# A nanobody against a TIGR04076 family protein

The target was a TIGR04076 family protein from the TACK group: MPYRVILTVVESRGDCPYYKVGDKIVFEEAEIVKEKSGKLCLYAIVGMAPYLTALCRDTPQEDWINRKEVIQCPDVNRPVIFKVERERI

The starting design was this nanobody (VHH): QLQLVETGGGLVKPGGSLRLSCVVSGFLVSFGLLAWVRQAPGKELEWVSSIRVDRGTIYYEDSVKGRFTISTDNAKNTLYLQMSSLKPEDTAVYYCARARVLSDELAYWGQGTQVTVSS

Co-folded model of the target and the binder:
């Protein structure tokens, strides 16, 4: 059964033009749920995609993806950090 | 920018109360480890209390347990320390601090607010 993955910005150093603390991005399988999401930064979404595809699926318990509490955009200097939450759908 | 700004310090008589506030920007008070740390004149930093809202945990140093209460207001992104039954030995500069994500290492600090307990 797939998960709805909810990303919430928990840390941003203030320079990001797209994301503020508290902003969300919501995913259901291959869909970005636009009505439940803030801005859709291309770099953030593409950079996090490998995590998101695994997070949306029901994987074996021991898979490291199930211990992933936070993920980040690829900005090396000023990353936006998202906490990961999941809901069964 | 990551910022922590303490307010609410002042002069109070023994037995009195104060509420310290720490307004933060750049991170959610509801995620990660936040702490109050104090330093009395000429003494080392002393950890006072910490909270992880996302994990439902709160901890106090023994000497303040029962007298101090740590809390957050998520809507205002503010950390609080309610201090009651204040004693002269509570006199210190009080700092609000936050650990790095997924760490217990306090890395981000406010400027501090002075609390003075004296007759």
């Amino acid at each position: 059964m797939p998960y709805r993955v909810i990303l919430t910005v928990v840390e941003s150093r203030g320079d990001c033009p797209y994301y503020k603390v508290g902003d969300k991005i919501v995913f259901e399988e291959a869909e970005i749920v636009k009505e439940k999401s803030g801005k859709l930064c291309l770099y953030a979404i593409v950079g996090m995609a490998p995590y998101l595809t695994a997070l949306c699926r029901d994987t074996p318990q021991e898979d490291w993806i199930n211990r992933k509490e936070v993920i980040q955009c690829p900005d090396v200097n000023r990353p936006v950090i998202f906490k990961v939450e999941r809901e069964r759908i | 920018q990551l910022q922590l700004v303490e307010t609410g310090g002042g002069l109070v008589k023994p037995g009195g109360s104060l509420r310290l506030s720490c307004v933060v920007s750049g991170f959610l008070v509801s995620f990660g480890l936040l702490a109050w740390v104090r330093q009395a004149p000429g003494k080392e930093l002393e950890w006072v209390s910490s909270i992880r809202v996302d994990r439902g945990t709160i901890y106090y140093e023994d000497s303040v347990k029962g007298r101090f209460t740590i809390s957050t207001d998520n809507a205002k992104n503010t950390l609080y320390l309610q201090m009651s039954s204040l004693k002269p030995e509570d006199t210190a500069v009080y700092y609000c601090a936050r650990a790095r994500v997924l760490s217990d290492e306090l890395a981000y600090w406010g400027q501090g607010t002075q609390v003075t307990v004296s007759s």

All structures and mutation effects described here were predicted by computation, not measured.

## The CDR1 and CDR3 loops

Round 1 changed the binder's Leu28 to Thr, Phe31 to Tyr and Leu102 to Met (numbered sequentially along the chain). In CDR1, Leu28 had made a backbone hydrogen bond with target Val10 and rested against Val10 and Val21, while Phe31 had touched target Val10, Val70 and Lys83. In CDR3, Leu102 had lain against target Glu69 and Val70.

Versus the running best, then the starting design, this variant was predicted to bind far worse. It could not be placed reliably on the target. Weaker hydrophobic packing was a plausible cause, but no single mutation could be blamed.

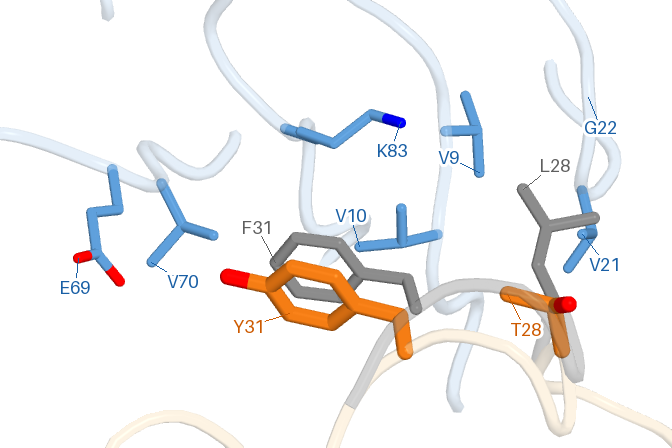
Phe31 to Tyr and Leu28 to Thr, with old side chains in gray, new ones in orange, and target residues including Val10, Val21, Val70 and Lys83 in blue. These views use one predicted model apiece and draw its polar contacts as dashes; the text goes by what most predictions agree on, which may be fewer bonds.

Round 2 changed Gly26 to Thr, Leu28 to Phe and Val101 to Lys. Gly26 in CDR1 had shared a backbone hydrogen bond with target Ser12, Leu28 had covered target Val10 and Val21, and Val101 in CDR3 had met target Val70 and Ile81.

Put simply, the binder was expected to stick much less tightly. No dependable binding geometry emerged. Burying a charge among hydrophobic residues is usually costly, so Lys101 was a suspect, as was the extra bulk in CDR1.

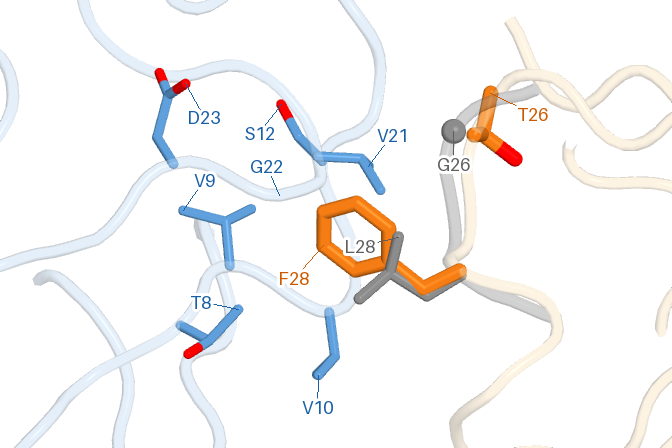
Leu28 to Phe and Gly26 to Thr, overlaid on the earlier design's pose near target Val10, Ser12 and Val21.

Round 3 combined Phe31 to Tyr, Val101 to Ile and Leu102 to Tyr. All three original side chains had touched target Val70.

The combination was predicted to lower affinity. Its position on the target was uncertain, so contacts offered no explanation.

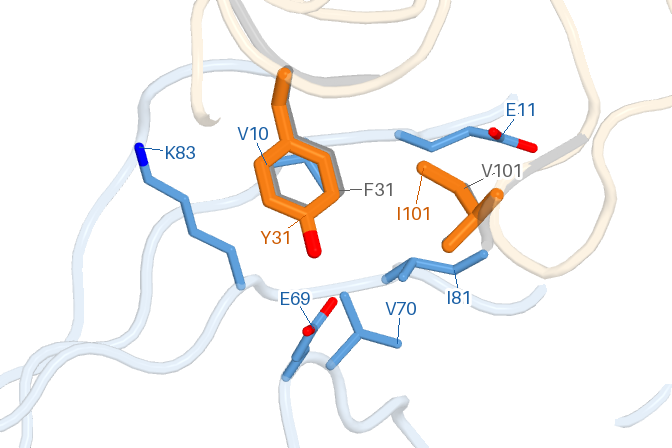
Phe31 to Tyr and Val101 to Ile beside target Val10, Val70, Ile81 and Lys83.

Round 4 tested Leu102 to Tyr alone, replacing the side chain that had leaned on target Glu69 and Val70.

Versus the running best, modelled binding was worse. The complex was too uncertain to show why tyrosine suited this loop less well than leucine.

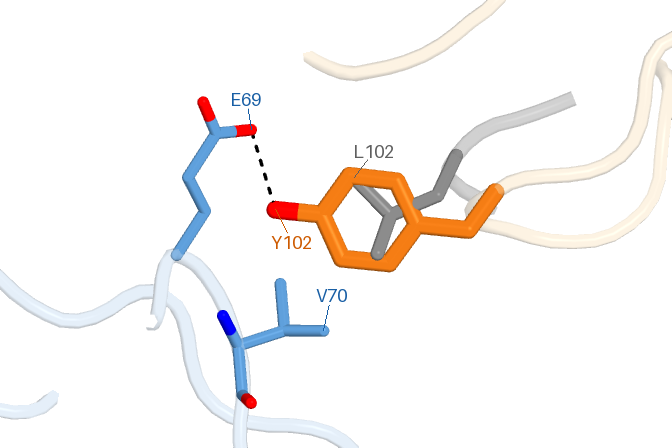
Leu102 to Tyr beside target Glu69 and Val70.

Round 5 isolated Phe31 to Tyr, adding a hydroxyl to the ring that had sat among target Val10, Val70 and Lys83.

In plain terms, the mutation was predicted to loosen the binder's grip. No trustworthy arrangement was available to reveal what the hydroxyl did. The starting design remained the running best.

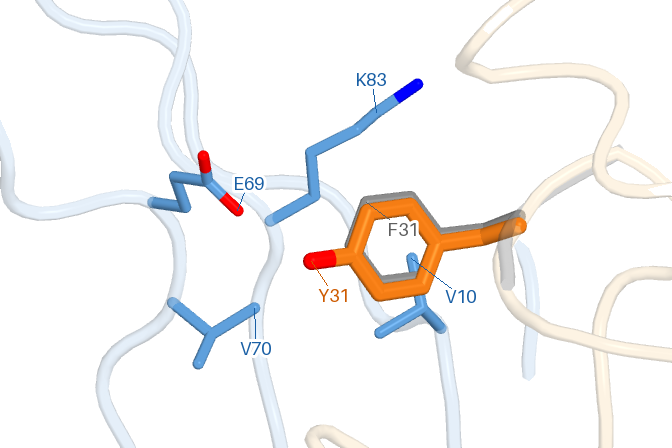
Phe31 to Tyr among target Val10, Glu69, Val70 and Lys83.

## Around target Arg13, Val70 and Ile81

Round 6 changed Arg55 to Lys, Arg100 to Asp and Leu102 to Tyr. Arg55 in CDR2 had formed a salt bridge with target Glu69, Arg100 in CDR3 had lacked a consistent partner on the target, and Leu102 had touched target Glu69 and Val70.

This variant was predicted to be strongly affinity-enhancing and became the running best, carrying all three mutations forward.

Lys55 kept the bridge to target Glu69, and Asp100 formed a new one with target Arg13. Tyr102 lay against target Val70 and Ile81 and hydrogen-bonded to Gln72. The same tyrosine had been unfavorable alone, so its effect apparently depended on the surrounding sequence. Reversing the charge at position 100 may have anchored CDR3 where the ring could fit, although that mutation was not tested by itself.

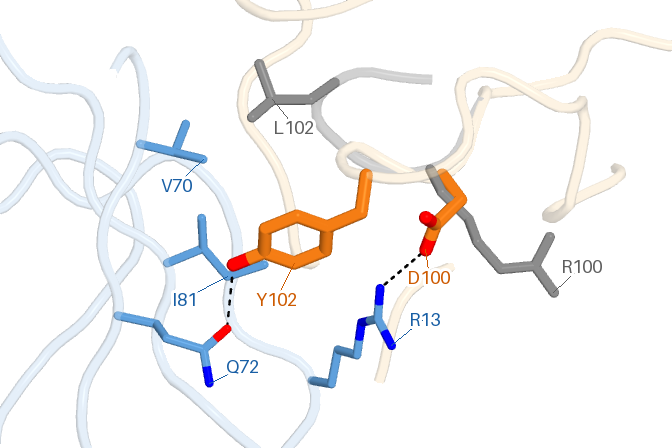
Leu102 to Tyr and Arg100 to Asp near target Arg13, Val70, Gln72 and Ile81, with the old binder overlaid on the new pose.

Round 7 changed Val101 to Ile. In the new running best, this valine had packed only against target Val70.

Versus that design, the variant was predicted to bind better, and it took over as the running best. Ile101 reached target Glu11 and Ile81 as well as Val70, while binder Tyr108 lost a hydrogen bond to target Arg13. Isoleucine keeps valine's branched, hydrophobic character and adds a carbon, so it probably filled the available space more completely.

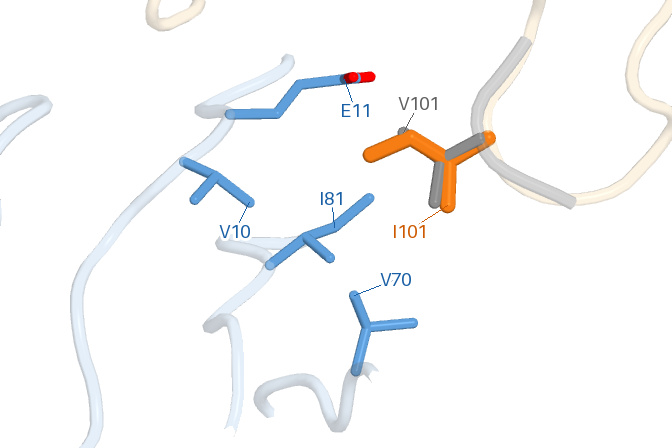
Val101 to Ile among target Val10, Glu11, Val70 and Ile81.

## Along the target strand from Val10 to Ser12

Round 8 changed Phe27 to Tyr, Phe31 to Trp and Arg98 to Lys. Phe27 in CDR1 had rested on target Glu11, with which Arg98 in CDR3 had formed a salt bridge. Phe31 had contacted target Val10, Val70 and Lys83.

Put simply, these mutations made the modelled binder stick far less tightly. Each new residue kept its predecessor's partners. Elsewhere, binder Arg52 gained a salt bridge with target Glu69, and framework Leu2 lost touch with target Arg13. These shifts did not readily explain so large a drop, though tryptophan's bulk or lysine's shorter reach may have worsened the fit.

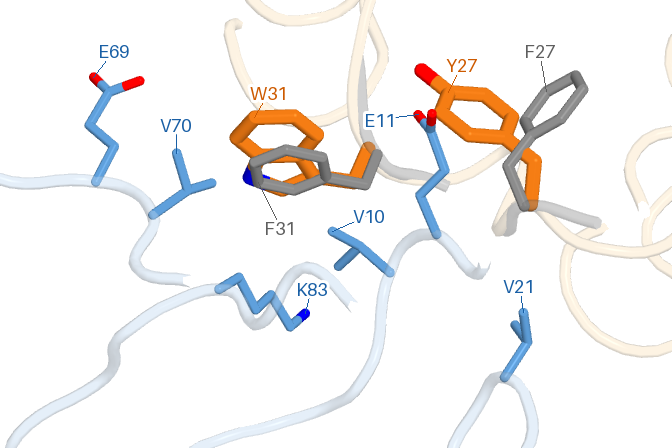
Phe31 to Trp and Phe27 to Tyr near target Val10, Glu11, Val70 and Lys83.

Round 9 changed Phe27 to Trp, Phe31 to Tyr and Tyr108 to Asp. Phe27 had lain on target Glu11, Phe31 had occupied its site by target Val10 and Val70, and Tyr108 in CDR3 had only grazed target Glu11 and Arg13.

The set was predicted to be sharply affinity-lowering. Both new rings retained the old partners. Asp108 formed a salt bridge with target Arg13, but Asp100 lost its own, and binder Arg98 ended up near the like charge of Arg13. Binder Leu2 also parted from target Glu11. The new aspartate may have competed for an arginine that was already paired, though the larger ring at position 27 could also have contributed.

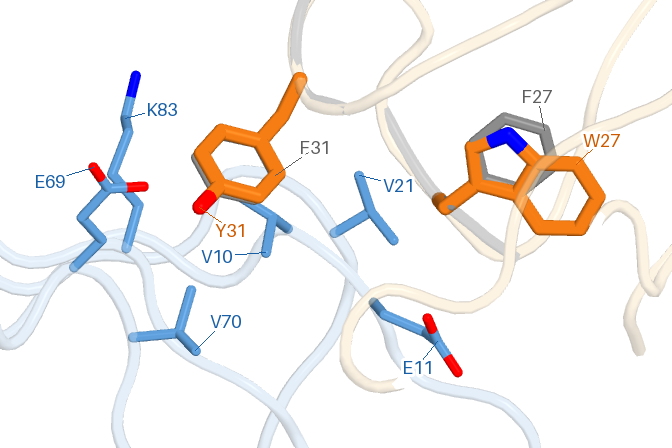
Phe31 to Tyr and Phe27 to Trp near target Val10, Glu11, Val70 and Lys83.

Round 10 applied Phe31 to Tyr alone, where the phenyl ring had again touched target Val10, Val70 and Lys83.

Versus the running best, the variant was predicted to bind about equally well, and Phe31 stayed. Tyr31 touched the same residues. Unlike the starting design, this binder tolerated the hydroxyl, perhaps because its remodelled CDR3 steadied the interface. The result also suggested that the loss in round 9 involved the other mutations.

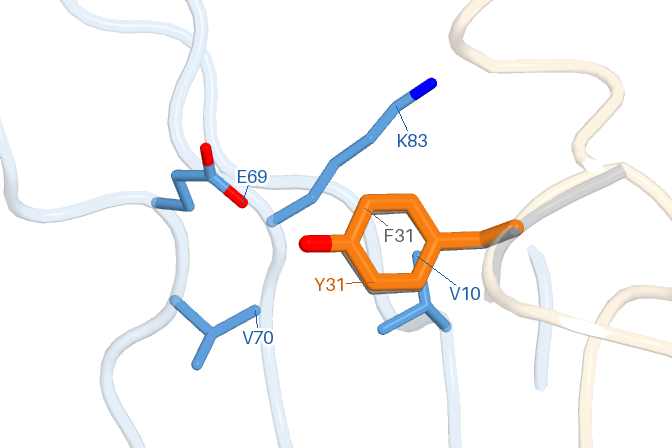
Phe31 to Tyr with target Val10, Glu69, Val70 and Lys83.

Round 11 changed Gly26 to Lys, Tyr102 to Met and Tyr108 to His. Gly26 had bonded to the backbone of target Ser12. Tyr102 had packed against target Arg13, Val70 and Ile81 and hydrogen-bonded to Gln72, while Tyr108 had brushed target Glu11 and Arg13.

In short, the binder was expected to hold on less tightly. Lys26 preserved the backbone bond, but Met102 merely skimmed target Gln72, His108 found no lasting contact, and Ile101 lost target Val70. Removal of the ring and hydroxyl at position 102 seemed the likeliest cause, though it was not isolated.

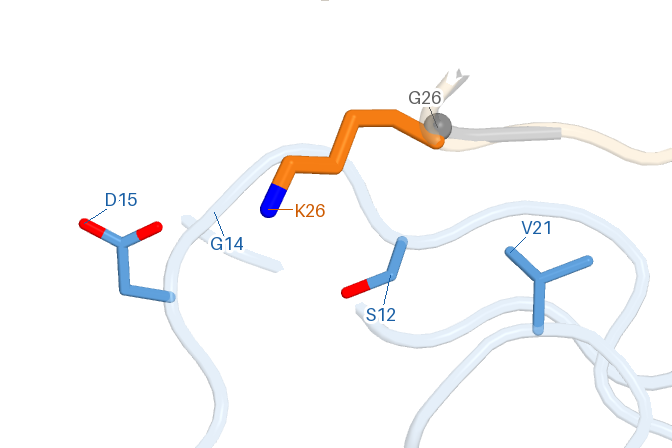
Gly26 to Lys near target Ser12, Gly14, Asp15 and Val21.

Round 12 changed only Leu28 to Phe. The leucine had covered target Val10 and Val21 and made a backbone hydrogen bond with Val10.

The mutation was predicted to reduce affinity greatly. Phe28 kept those interactions and also reached target Gly22, while Ile101 lost its contact with target Glu11. The larger, rigid ring may have nudged the binder out of its preferred seating, so touching more of the target locally did not mean fitting it better.

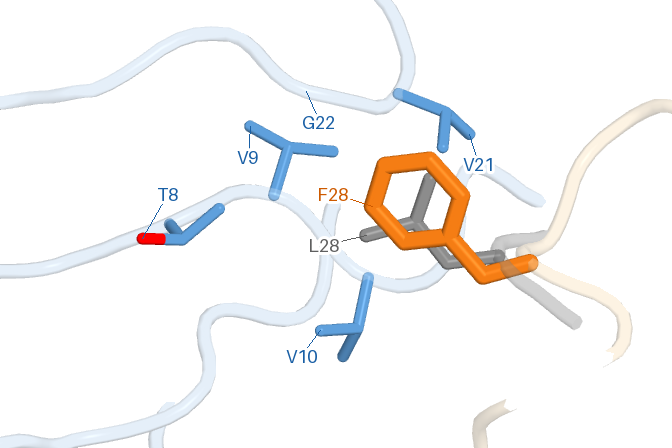
Leu28 to Phe beside target Val10, Val21 and Gly22.

## Target Glu69, Gln72 and the neighboring hydrophobic surface

Round 13 changed Lys55 to Arg, restoring the starting residue where lysine had paired with target Glu69.

Versus the running best, computed binding was about the same, and Lys55 was retained. Arginine made the same salt bridge, so either positive side chain appeared adequate. This pointed to positions 100 and 102 as the likely source of the gain in round 6.

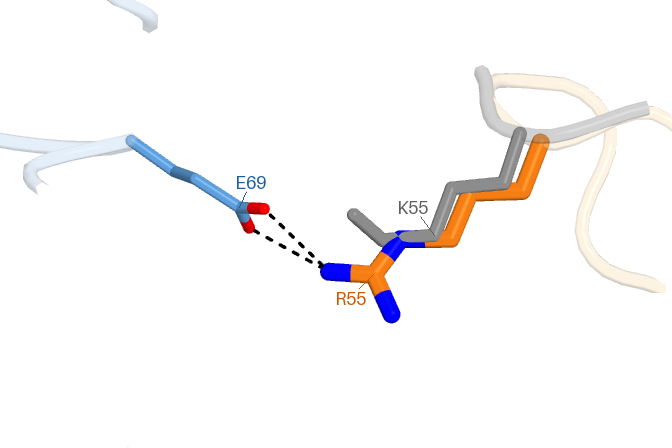
Lys55 to Arg beside target Glu69.

Round 14 changed Tyr102 to Trp. The tyrosine had spanned target Arg13, Val70 and Ile81, with a hydrogen bond to Gln72.

Put simply, the binder was predicted to stick much more weakly. Trp102 lay against target Val70, Gln72 and Ile81 and still hydrogen-bonded to Gln72, but it no longer touched Arg13. Ile101 lost target Glu11, while binder Gln1 gained a backbone hydrogen bond with target Arg13. The broader ring probably disturbed the way CDR3 sat.

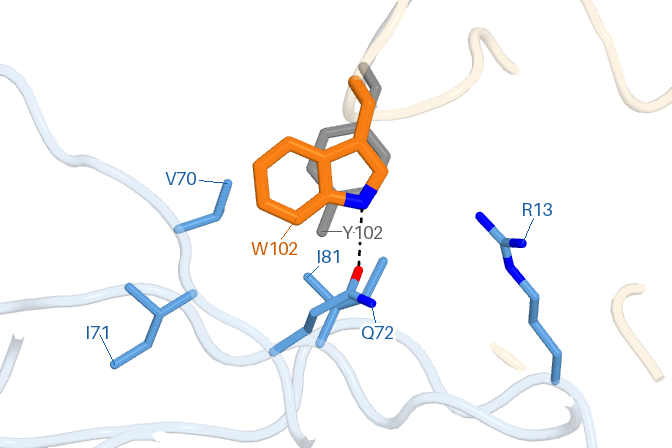
Tyr102 to Trp among target Arg13, Val70, Gln72 and Ile81.

Round 15 changed Gly26 to Ser, Leu28 to Arg and Tyr108 to Thr. Gly26 and Leu28 had bonded to the target backbone at Ser12 and Val10, respectively, with the leucine side chain over Val10 and Val21. Tyr108 had made only glancing contact with target Glu11 and Arg13.

The variant was computed to be strongly affinity-lowering, and its placement was unreliable. A charged arginine over the target's valines was a plausible mismatch, though the other mutations could not be excluded.

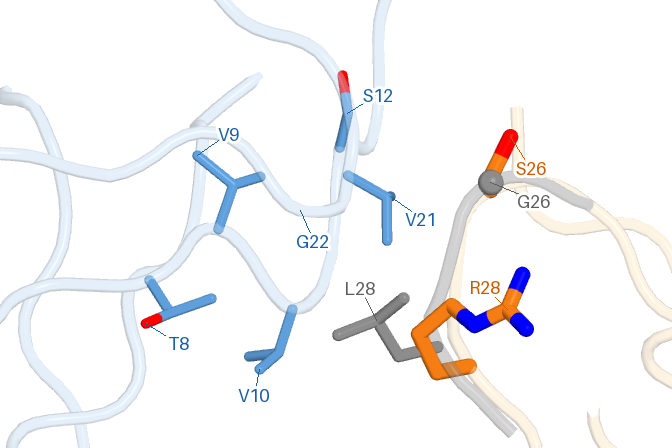
Leu28 to Arg and Gly26 to Ser near target Val10, Ser12 and Val21.

Round 16 changed Phe27 to Asn, Ile101 to Lys and Tyr108 to Gly. Phe27 had covered target Glu11, Ile101 had nestled among target Glu11, Val70 and Ile81, and Tyr108 had sat at the fringe of the interface.

Versus the running best, this variant was predicted to bind far worse, with no convincing bound arrangement. As in round 2, a lysine at position 101 accompanied a large loss, consistent with a hydrophobic preference there. Removing two aromatic rings could also have mattered.

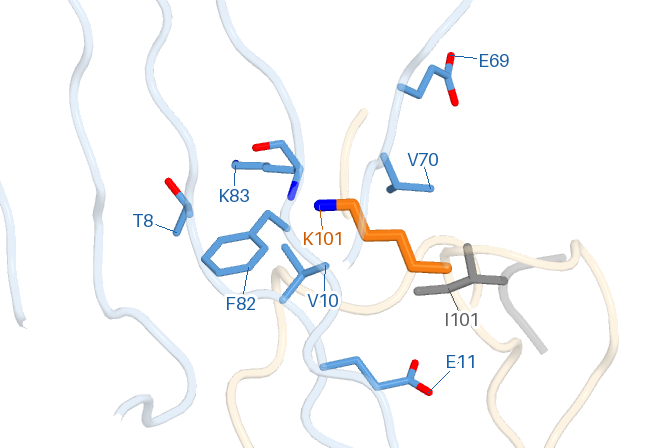
Ile101 to Lys, overlaid on the earlier design's pose near target Val10, Glu11, Val70 and Lys83.

Round 17 changed Tyr102 to Phe, removing just the hydroxyl from the residue that had hydrogen-bonded to target Gln72 and touched Arg13, Val70 and Ile81.

In plain terms, the binder was expected to stick less tightly. Phe102 still met target Arg13 and Ile81 but lost both Val70 and the bond to Gln72. The hydroxyl therefore seemed to help position the ring as well as supply a polar interaction.

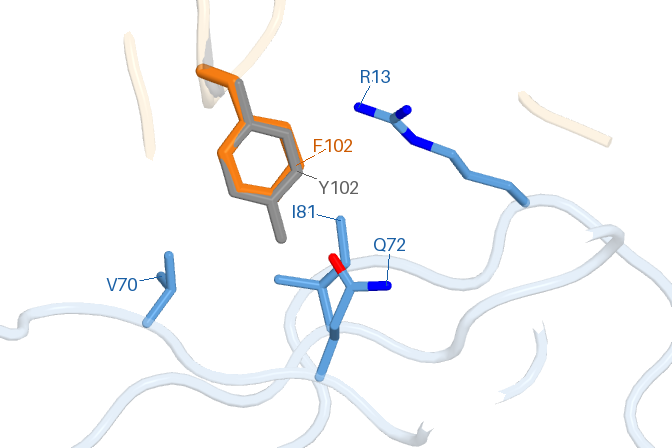
Tyr102 to Phe among target Arg13, Val70, Gln72 and Ile81.

## The interface as a whole

The overall best design came from round 7 and carried Arg55 to Lys, Arg100 to Asp, Val101 to Ile and Leu102 to Tyr. It was predicted to bind far better than the start, with moderate confidence in the modelled interface.

Its sequence was: QLQLVETGGGLVKPGGSLRLSCVVSGFLVSFGLLAWVRQAPGKELEWVSSIRVDKGTIYYEDSVKGRFTISTDNAKNTLYLQMSSLKPEDTAVYYCARADIYSDELAYWGQGTQVTVSS

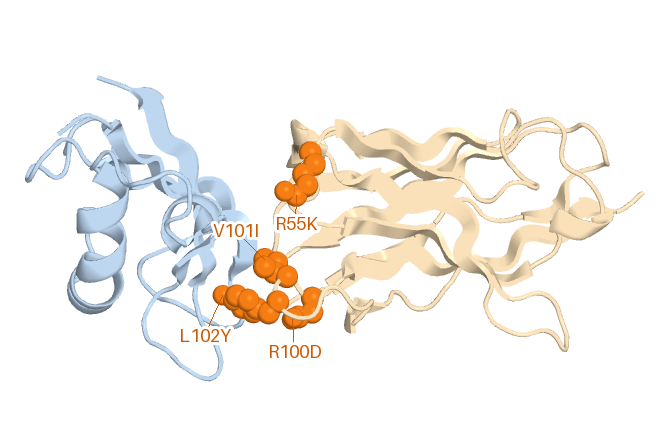
The whole final complex, with the target in pale blue, the binder in pale orange and side chains that differ from the start as orange spheres.

In CDR3, the predictions favored aspartate at position 100 opposite target Arg13, isoleucine at 101 against target Val70 and Ile81, and tyrosine at 102 reaching target Gln72. That tyrosine was unfavorable when added alone to the start, yet preferred over phenylalanine and tryptophan in the remodelled loop.

In CDR1, the favored design kept the backbone bonds from Gly26 and Leu28 to the target strand, with leucine over target Val10 and Val21 and Phe27 against target Glu11. Position 31 accepted phenylalanine or, in the improved binder, tyrosine. Binder Arg98 paired with target Glu11, and either lysine or arginine at 55 served target Glu69.

The predictions most clearly disfavored extra bulk, in the form of phenylalanine at 28 or tryptophan at 102. Less certainly, because these mutations came in groups, they argued against positive charges at 28 and 101, tryptophan at 27 or 31, and a second acidic residue competing for target Arg13.